The target is an unannotated protein from Actinomycetes, possibly a single domain of it.

Target sequence: MRDAYFAETEMVSAERAVGRISADLIAPYPPGVAVVAPGEVLTQLIVQGLATTKAAGVRIAYATDPTLASYRVVKS

Starting antibody Fv, with the heavy and light chains each numbered sequentially: VH: QVQLVQSGSEVKKPGASVTVSCKASGYNFLEYGMHWVRQAPGQGLEWIGWIQIYLNFANYGQKFEDRVSMTRETSISTAYMELRSLRSDDTAVYYCLTQYYGGGRLSDYWGQGTLVTVSS VL: DIQMTQSPSTLSASVGDRVTITCRASQTIDDYLAWYQQKPGKAPNILIYKASTLQNGVPARFSGGGSGTEFTLTISGLQPDDFATYYCQQYDGSRSTFGQGTKVEIK

Co-folded model of the target and the binder:
């Protein structure tokens, strides 16, 4: 995002998040290494990989909604 | 149909390493993780670890953390578990398994198992 | 690691009996608990996940209960096919652990 002011964000469901730009840092914890940085596109494989990670019981760090029922994305 | 086919049985000496392979078919290998579980003869189940295939990170059981590596080769839909510094109590059947989530429902698929025998 | 303690280790029962297997976690695991059945010479198969959700194709006589640290697997009206070993598994967090197993034997 190149906007000179702070971009507006919204929370969307996992289904609606695919193709959107993440406003959050998202990391499985452990290891705590980000798989999504702010400004990155949430691809189908990323959203699916995070869903299977959560379903396996792994905690999610830094996300606004750590349950990943929703994703914070940049408003288009 | 989802199928996990593991490499054949192995006989190893203490101190050696073993790698067990698990070839997946019938689903999108990149979308799901792979667990590894073992069972010593006459004993219970023991969780070794898990790898997320696409995101390429792994978590290991505390007992195995210093001796195990889980990897994959996505071009041939194959996961690998390497166990190093083998001891006689590592003799077990080693299973790969994947847990498929579709429509809020879990599906559980196991490989056929690989016997690893460590004898001195 | 979170330790899972099953009781009893062995259970003798007759066809038609109601049996209950207990699994206790060393700390709360909320409802991140699965139950597996294993028959000799075969890989295990999942019966229940999220403490009480029955896997598709699993007979209704199986039920799971509990949350936090105390969990039960109940078989109402034991059938010949149910004589097997049962394991609980916690999957809360990055490291999973199994209970030691409960062997259900014919009386």
């Amino acid at each position: 995002m190149r906007d000179a002011y702070f971009a507006e964000t919204e929370m969307v469901s996992a289904e609606r998040a695919v193709g959107r730009i993440s406003a959050d840092l998202i990391a499985p914890y452990p290891p705590g290494v980000a798989v999504v940085a702010p400004g990155e596109v949430l691809t189908q494989l990323i959203v699916q990989g995070l869903a299977t990670t959560k379903a396996a019981g792994v905690r999610i760090a830094y996300a606004t909604d750590p349950t990943l029922a929703s994703y914070r994305v940049v408003k288009s | 149909q989802v199928q996990l086919v593991q490499s054949g049985s192995e006989v190893k000496k203490p101190g050696a390493s073993v790698t067990v392979s698990c070839k997946a078919s019938g689903y999108n290998f990149l979308e799901y993780g792979m667990h590894w579980v073992r069972q010593a003869p006459g004993q219970g189940l023991e969780w070794i670890g898990w790898i997320q295939i696409y995101l390429n990170f792994a978590n290991y059981g505390q007992k195995f953390e210093d001796r195990v590596s889980m990897t994959r080769e996505t071009s041939i839909s194959t996961a690998y578990m390497e166990l190093r510094s083998l001891r006689s109590d590592d003799t077990a059947v080693y299973y790969c398994l994947t847990q498929y989530y579709g429509g809020g429902r879990l599906s559980d698929y196991w490989g056929q198992g690989t016997l690893v025998t460590v004898s001195s | 690691d979170i330790q899972m303690t099953q009781s009893p280790s062995t259970l003798s029962a007759s066809v038609g009996d109601r049996v209950t297997i207990t699994c206790r976690a060393s700390q709360t695991i909320d409802d991140y608990l699965a139950w597996y059945q294993q028959k000799p010479g075969k890989a295990p198969n999942i019966l229940i996940y999220k403490a009480s959700t029955l896997q598709n194709g699993v007979p209704a006589r199986f039920s799971g209960g509990g949350s936090g640290t105390e969990f039960t697997l109940t078989i109402s009206g034991l059938q010949p096919d149910d004589f097997a070993t049962y394991y609980c598994q916690q999957y809360d967090g990055s490291r999973s652990t199994f209970g030691q197993g409960t062997k259900v034997e014919i009386k």

Every structure and every verdict on binding here comes from prediction, and none from measurement.

Carrying heavy Tyr101→Arg and light Gly93→Ser, the binder is predicted to attach less firmly than the starting design. In that design, heavy Tyr101 in CDR-H3 rests against target Ala55, and light Gly93 in CDR-L3 shares a backbone hydrogen bond with target Gly57. The variant cannot be placed reliably on the target, so its contacts cannot explain the decline. The starting design remains the parent sequence.

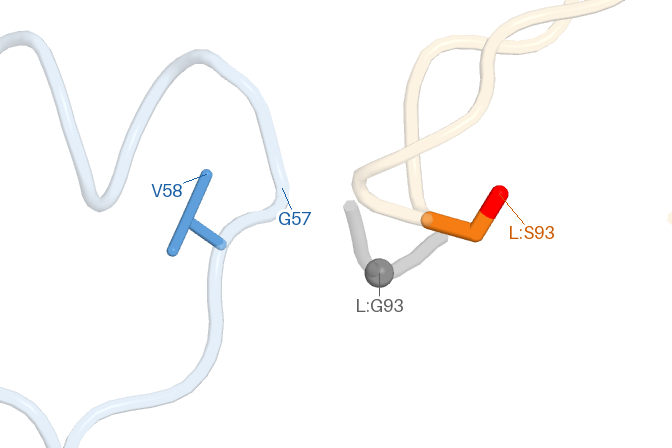
Light Gly93→Ser beside target Gly57 and Val58, with the old residue in gray, the new side chain in orange and the target's residues in blue. The close-ups each come from a single predicted structure, whose polar contacts are dashed; the text follows the consensus of the predictions, so the two can differ.

For heavy Leu55→Phe with light Asp92→Asn, predicted affinity shows a large improvement over the parent sequence. Heavy Leu55 in CDR-H2 lies against target Val35, Gly49 and Leu50, and the phenyl ring keeps these partners while reaching Ile46, plausibly covering the nonpolar patch more fully. Light Asp92 only grazes target Gly57, whereas Asn92 hydrogen-bonds to target Arg59, which also gains a salt bridge from light Asp30. Target Thr52 trades its bond with heavy Gln52 for a backbone hydrogen bond with heavy Glu31, and heavy Gln52 and Phe57 give up some packing. Either edit could drive the gain, and both enter the parent sequence.

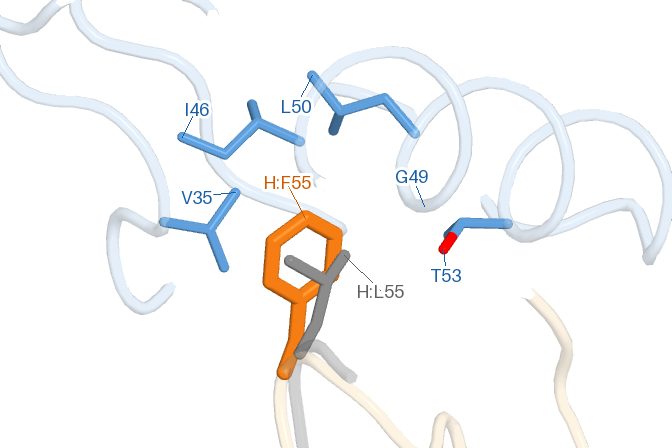
Heavy Leu55→Phe among target Val35, Ile46, Gly49, Leu50 and Thr53.

Once heavy Tyr32→Lys and light Asn92→Trp are made, the binder is expected to grip the target far more loosely than the parent sequence does. Heavy Tyr32 in CDR-H1 only brushes target Gln48 and Thr52, and lysine finds no lasting partner. The clearer change is at target Arg59, which loses both the hydrogen bond from light Asn92 and the salt bridge from light Asp30. The bulky tryptophan makes no steady contact in return and may disturb this polar corner. Neither edit is kept.

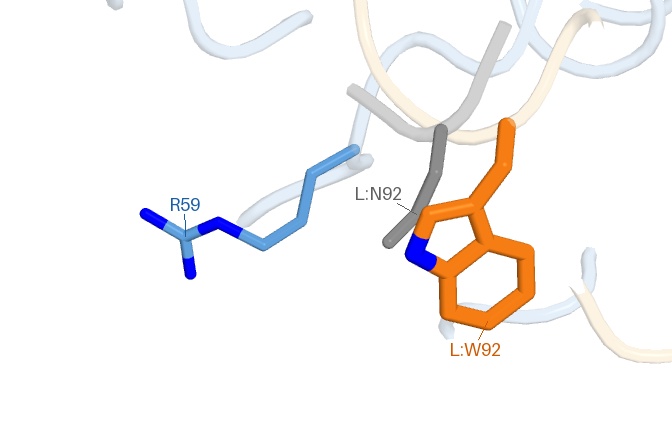
Light Asn92→Trp near target Arg59.

Under heavy Tyr54→Glu and heavy Phe55→Leu, the modelled interaction is strongly disfavoured. In the parent sequence, heavy Tyr54 leans on target Leu45 while Phe55 covers the adjoining nonpolar patch. The variant yields no trustworthy arrangement of the complex. By inference, placing a carboxylate beside a leucine while shrinking the next side chain suits this greasy surface poorly. The parent sequence stands.

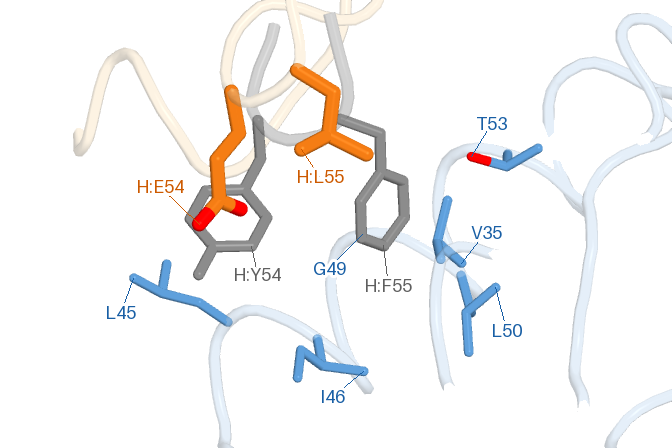
Heavy Tyr54→Glu and Phe55→Leu, laid onto the parent's pose, near target Val35, Leu45, Ile46 and Leu50.

For heavy Phe57→Tyr with light Gly93→Ala, the computed result is a large loss of binding relative to the parent sequence. Heavy Phe57 sits against target Pro28 and Pro31, a natural pairing of aromatic and proline rings, and light Gly93 holds the backbone bond to target Gly57. The edits add just a hydroxyl and a methyl, yet the binder no longer docks with confidence. Crowding at either site is possible, but the cause is unresolved, and both edits are dropped.

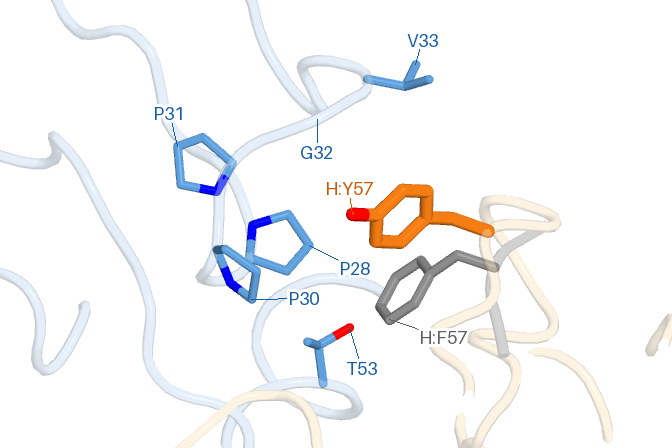
Heavy Phe57→Tyr with target Pro28, Pro30, Pro31 and Thr53.

In the presence of light Tyr32→Thr and light Ser94→Asp, predicted binding appears diminished. Light Tyr32 in CDR-L1 lies over target Gly57, while the shorter threonine has no stable contact. Light Asp94 meets target Pro30 as the serine does, though a charge may be unwelcome against that ring. Heavy Gln52 regains its bond to target Thr52, but heavy Glu31 loses its own, and the salt bridge between light Asp30 and target Arg59 goes too. The parent sequence is unchanged.

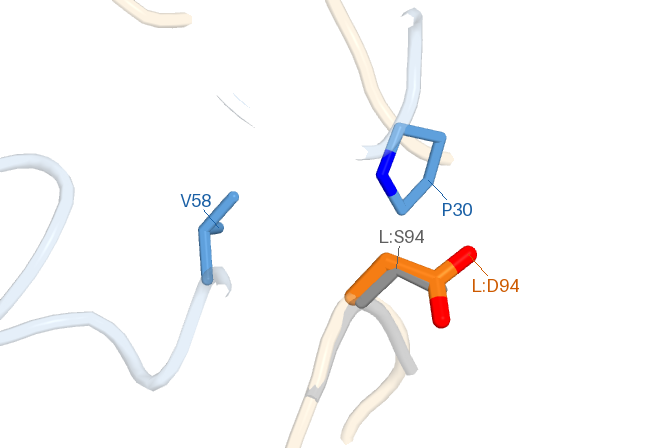
Light Ser94→Asp beside target Pro30 and Val58.

Carrying heavy Tyr32→Ser and light Tyr32→Asn, the binder is predicted to attach more firmly. Heavy Ser32 only skims target Thr52, where the tyrosine skims Gln48 as well, and light Asn32 gives up the ring's contact with target Gly57. No new contact accounts for the gain, but evidently neither tyrosine is required. Both edits join the parent sequence.

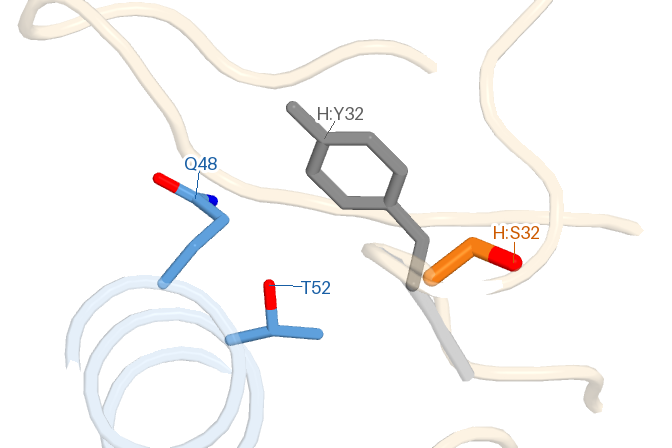
Heavy Tyr32→Ser near target Gln48 and Thr52.

With heavy Ser32→Tyr and heavy Asn59→Asp, predicted affinity declines steeply from the parent sequence. The restored tyrosine presses against target Gln48 and Thr52, which is more contact than the serine makes, so added contact alone is a poor guide. Heavy Asn59 lies at the fringe of target Pro30 and Val58, and aspartate keeps only a faint touch on Pro30. A charge near these nonpolar residues may be costly to desolvate, or the ring may crowd the target's helix. Neither edit is retained.

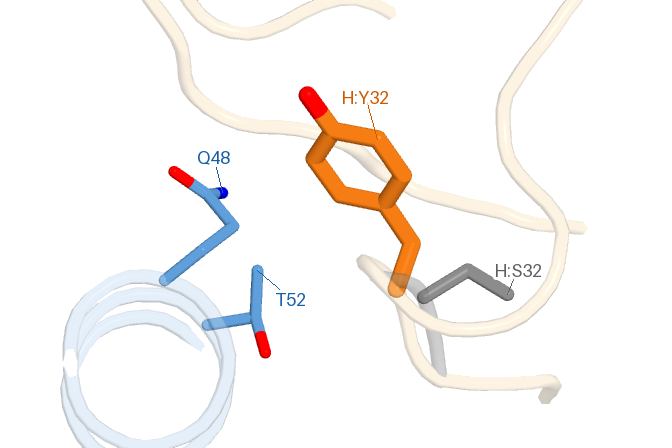
Heavy Ser32→Tyr near target Gln48 and Thr52.

Once heavy Glu31→Pro and heavy Gly102→His are made, the binder is expected to grip more tightly than the parent sequence does. Proline preserves the glutamate's packing against target Leu45 and Gln48 and its backbone hydrogen bond to Thr52, and may stiffen CDR-H1 in a suitable shape. Heavy Gly102 grazes target Gln48, while His102 has no steady partner. Contacts shift around it, however: heavy Tyr101 moves from target Ala55 to Gln48 and Ala51, and heavy Leu106 takes up Ala55. The gain could come from either loop, and both edits are carried forward.

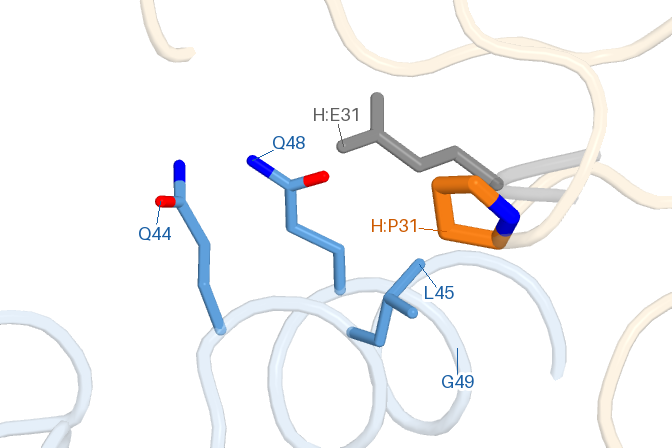
Heavy Glu31→Pro with target Gln44, Leu45, Gln48 and Gly49.

Under heavy Gly33→Ser and light Ser94→Val, interaction with the target is predicted to be heavily disfavoured. Locally little changes, since heavy position 33 still just reaches target Thr52 and light position 94 still rests on target Pro30. Further away, heavy Tyr101 slides from target Gln48 back to Ala55, heavy Leu106 leaves Ala55, and light Tyr91 leaves target Ala56. This suggests that modest added bulk alters how the loops sit along the helix. Both edits are set aside.

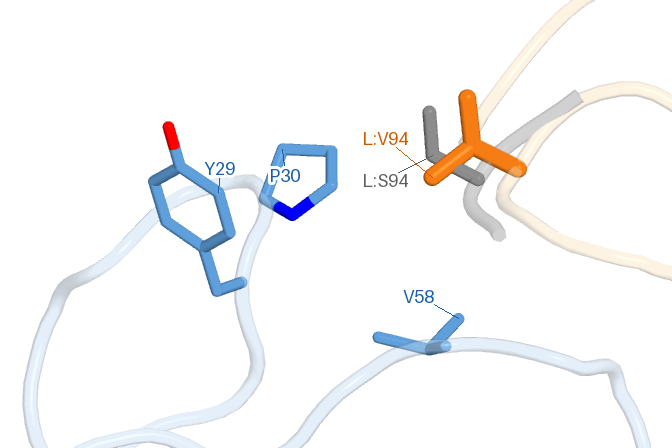
Light Ser94→Val beside target Tyr29, Pro30 and Val58.

For the reversions heavy Pro31→Glu and heavy Phe55→Leu, the computed result is a large loss of binding. Heavy Glu31 keeps target Gln48 and finds a hydrogen bond to Gln44, but lacks proline's contact with Leu45 and the backbone bond to Thr52. Heavy Leu55 reaches target Val35 and Gly49 but misses Ile46 and Leu50. Contacts also reshuffle elsewhere in CDR-H2 and CDR-H3. Thinner nonpolar coverage of the helix is a reasonable explanation, and the parent sequence keeps its proline and phenylalanine.

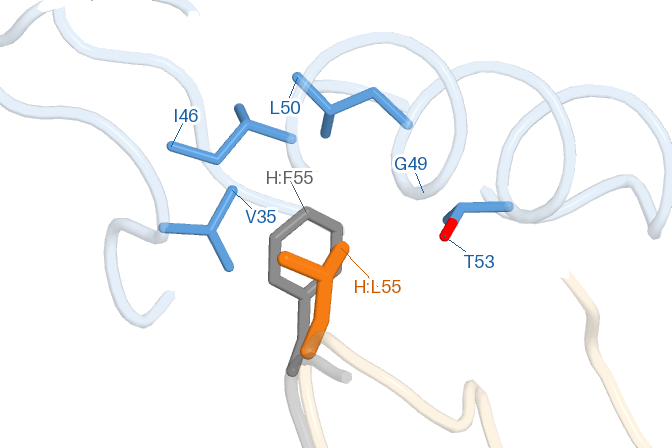
Heavy Phe55→Leu among target Val35, Ile46, Gly49, Leu50 and Thr53.

In the presence of heavy Phe55→Asn and heavy Asn59→Met, modelled binding appears greatly diminished. No dependable structure of the complex emerges. A small polar amide is probably a poor substitute for the ring against target Val35, Ile46 and Leu50, although a longer side chain at heavy position 59, on the edge of target Pro30 and Val58, may also contribute. Neither edit is adopted.

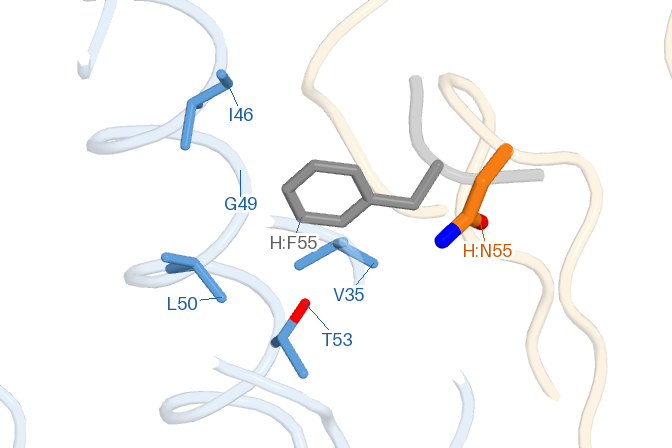
Heavy Phe55→Asn, laid onto the parent's pose, near target Val35, Ile46, Gly49 and Leu50.

Carrying heavy Pro31→Leu and heavy Gln99→Trp, the binder is predicted to attach far less firmly. Leucine still covers target Leu45 and Gln48, but the backbone bond to Thr52 disappears. Heavy Gln99 lightly touches target Thr52, Ala55 and Ala56, and the much larger tryptophan only brushes Ala55. Heavy Tyr101 and Leu106 lose target Gln48 and Ala55 respectively, with Tyr101 returning to Ala55, and light Asn92 lets go of target Arg59. Changes so widespread suggest a shifted fit, and the variant is discarded.

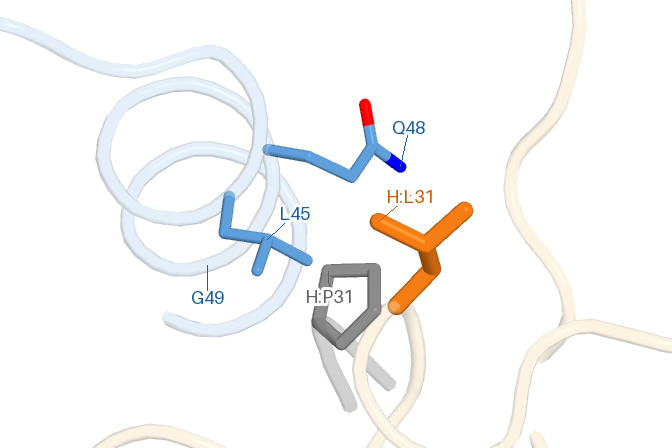
Heavy Pro31→Leu with target Leu45, Gln48 and Gly49.

With heavy Gln52→Leu and light Gly93→Ser, predicted affinity falls far below that of the parent sequence. In the current parent, heavy Gln52 hydrogen-bonds to target Thr52 and to the backbone of Gly49. Leucine lies against target Thr52 and Thr53 but can make neither bond, and light Ser93 exchanges the backbone bond to target Gly57 for glancing contact with Ala56 and Gly57. Heavy Trp50, Phe55 and Tyr101 also come away from target Thr53, Ile46 and Gln48 respectively. The amide may help seat these rings on the helix. Neither edit is kept.

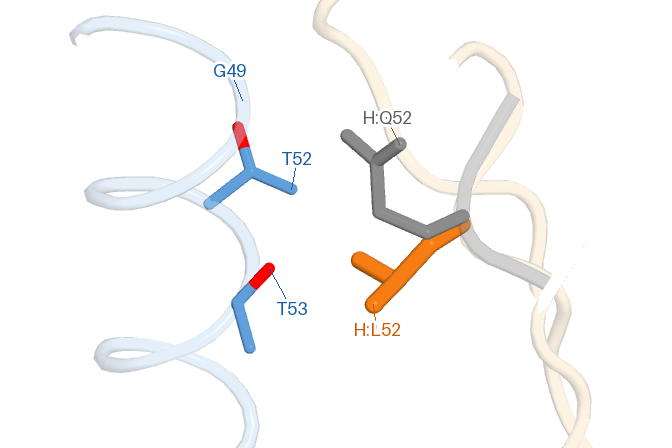
Heavy Gln52→Leu beside target Gly49, Thr52 and Thr53.

Once heavy Tyr101→Gly and light Asn92→Val are made, the expected grip is much looser than that of the parent sequence. The edits remove a ring that lies on target Gln48 and Ala51 and an amide that bonds to target Arg59. The variant's placement is too uncertain to read new contacts from. Glycine may make CDR-H3 too flexible, and valine offers an arginine no polar side-chain partner. The parent sequence stays.

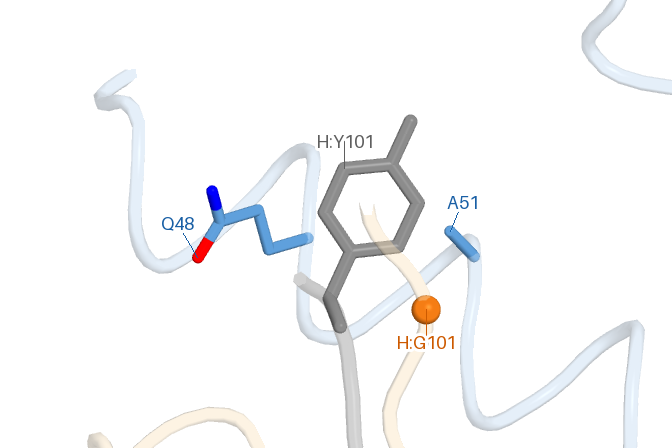
Heavy Tyr101→Gly, laid onto the parent's pose, near target Gln48 and Ala51.

Under heavy Tyr101→Ala and light Gly93→Ser, the predicted strength of the interaction is essentially unaffected. Alanine replaces the ring's packing with faint contacts to target Ala51, Thr52 and Ala55. Light Ser93 again loses the backbone bond to target Gly57, but here light Ser94 takes it over, which may compensate. The contacts do not fully explain the parity, since heavy Leu106, light Tyr91 and light Asn92 lose target Ala55, Ala56 and Arg59 respectively. Because light Ser93 can be tolerated, suspicion for the earlier declines leans toward its companions, heavy Arg101 and heavy Leu52. The edits are not carried forward.

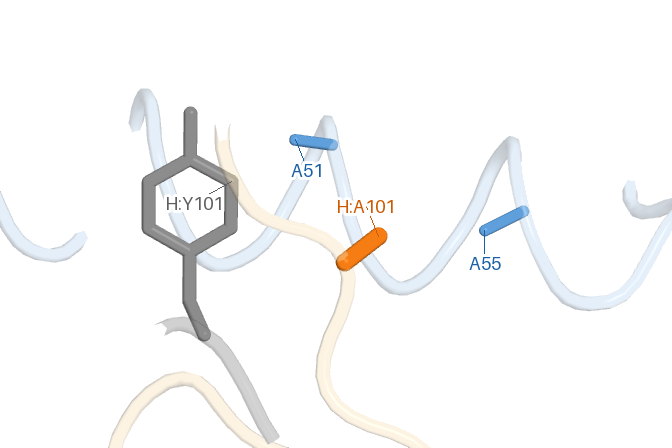
Heavy Tyr101→Ala, with the parent laid onto the variant's pose, near target Ala51 and Ala55.

For heavy Phe55→Val with heavy Tyr101→Gln, the computed result is a large loss of binding relative to the parent sequence. Two rings that lie on the target's helix are removed, and no reliable docking results. Since heavy position 101 can manage with alanine, the likelier cause is that valine is too short to span target Val35, Ile46 and Leu50, though the glutamine cannot be cleared. Neither edit is retained.

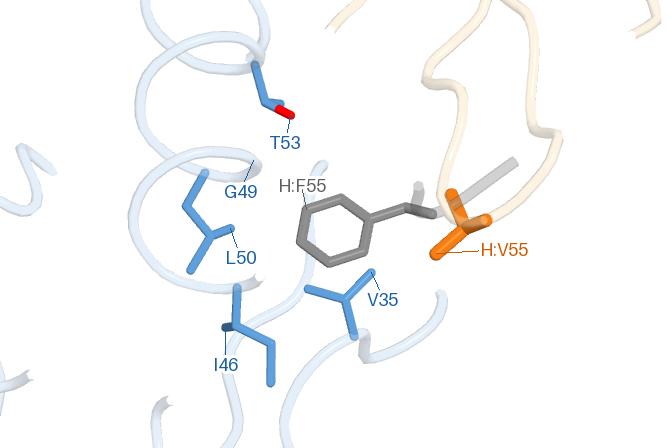
Heavy Phe55→Val, laid onto the parent's pose, near target Val35, Ile46, Gly49 and Leu50.

The best design overall carries heavy Glu31→Pro, Tyr32→Ser, Leu55→Phe and Gly102→His, together with light Tyr32→Asn and Asp92→Asn. It is predicted to bind far better than the starting design, and its interface is modelled with confidence.

Final sequence: VH: QVQLVQSGSEVKKPGASVTVSCKASGYNFLPSGMHWVRQAPGQGLEWIGWIQIYFNFANYGQKFEDRVSMTRETSISTAYMELRSLRSDDTAVYYCLTQYYHGGRLSDYWGQGTLVTVSS VL: DIQMTQSPSTLSASVGDRVTITCRASQTIDDNLAWYQQKPGKAPNILIYKASTLQNGVPARFSGGGSGTEFTLTISGLQPDDFATYYCQQYNGSRSTFGQGTKVEIK

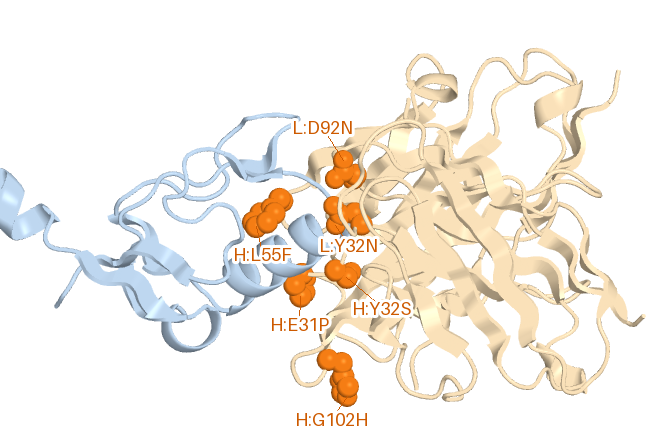
The whole final complex, with the target in pale blue, the binder in pale orange and the side chains that differ from the start as orange spheres.

The predictions favour a binder that covers the target's helix from Leu45 to Ala56 with nonpolar side chains. The clearest preference is for phenylalanine at heavy position 55, over target Val35, Ile46, Gly49 and Leu50. Every variant that replaces it with leucine, valine or asparagine fares far worse, though always alongside a second edit. Around it, the favoured design sets heavy Leu30, Pro31 and Tyr54 on target Leu45, heavy Trp50 on target Thr53, Ala56 and Val58, and heavy Phe57 on target Pro28 and Pro31. Heavy Leu106 and light Tyr91 cover target Ala55 and Ala56. Heavy Leu30, Trp50 and Leu106 and light Tyr91 are never edited, so their roles rest on modelled contacts alone.

The favoured polar contacts join heavy Gln52 to target Gly49 and Thr52, the backbone of heavy Pro31 to target Thr52, and the CDR-L3 backbone to target Gly57. A neutral amide at light position 92 suits target Arg59, although that bond is not indispensable. Small polar residues serve at position 32 of both chains, and heavy position 101 accepts tyrosine or, alongside light Ser93, alanine.

With the caution that all edits come in pairs, the predictions argue against acids at heavy positions 54 and 59 or light position 94, all near nonpolar target residues. They also discourage added bulk at heavy positions 33, 57 and 99, nonpolar replacements for heavy Gln52, light Asn92 or light Ser94, and arginine, glycine or glutamine at heavy position 101.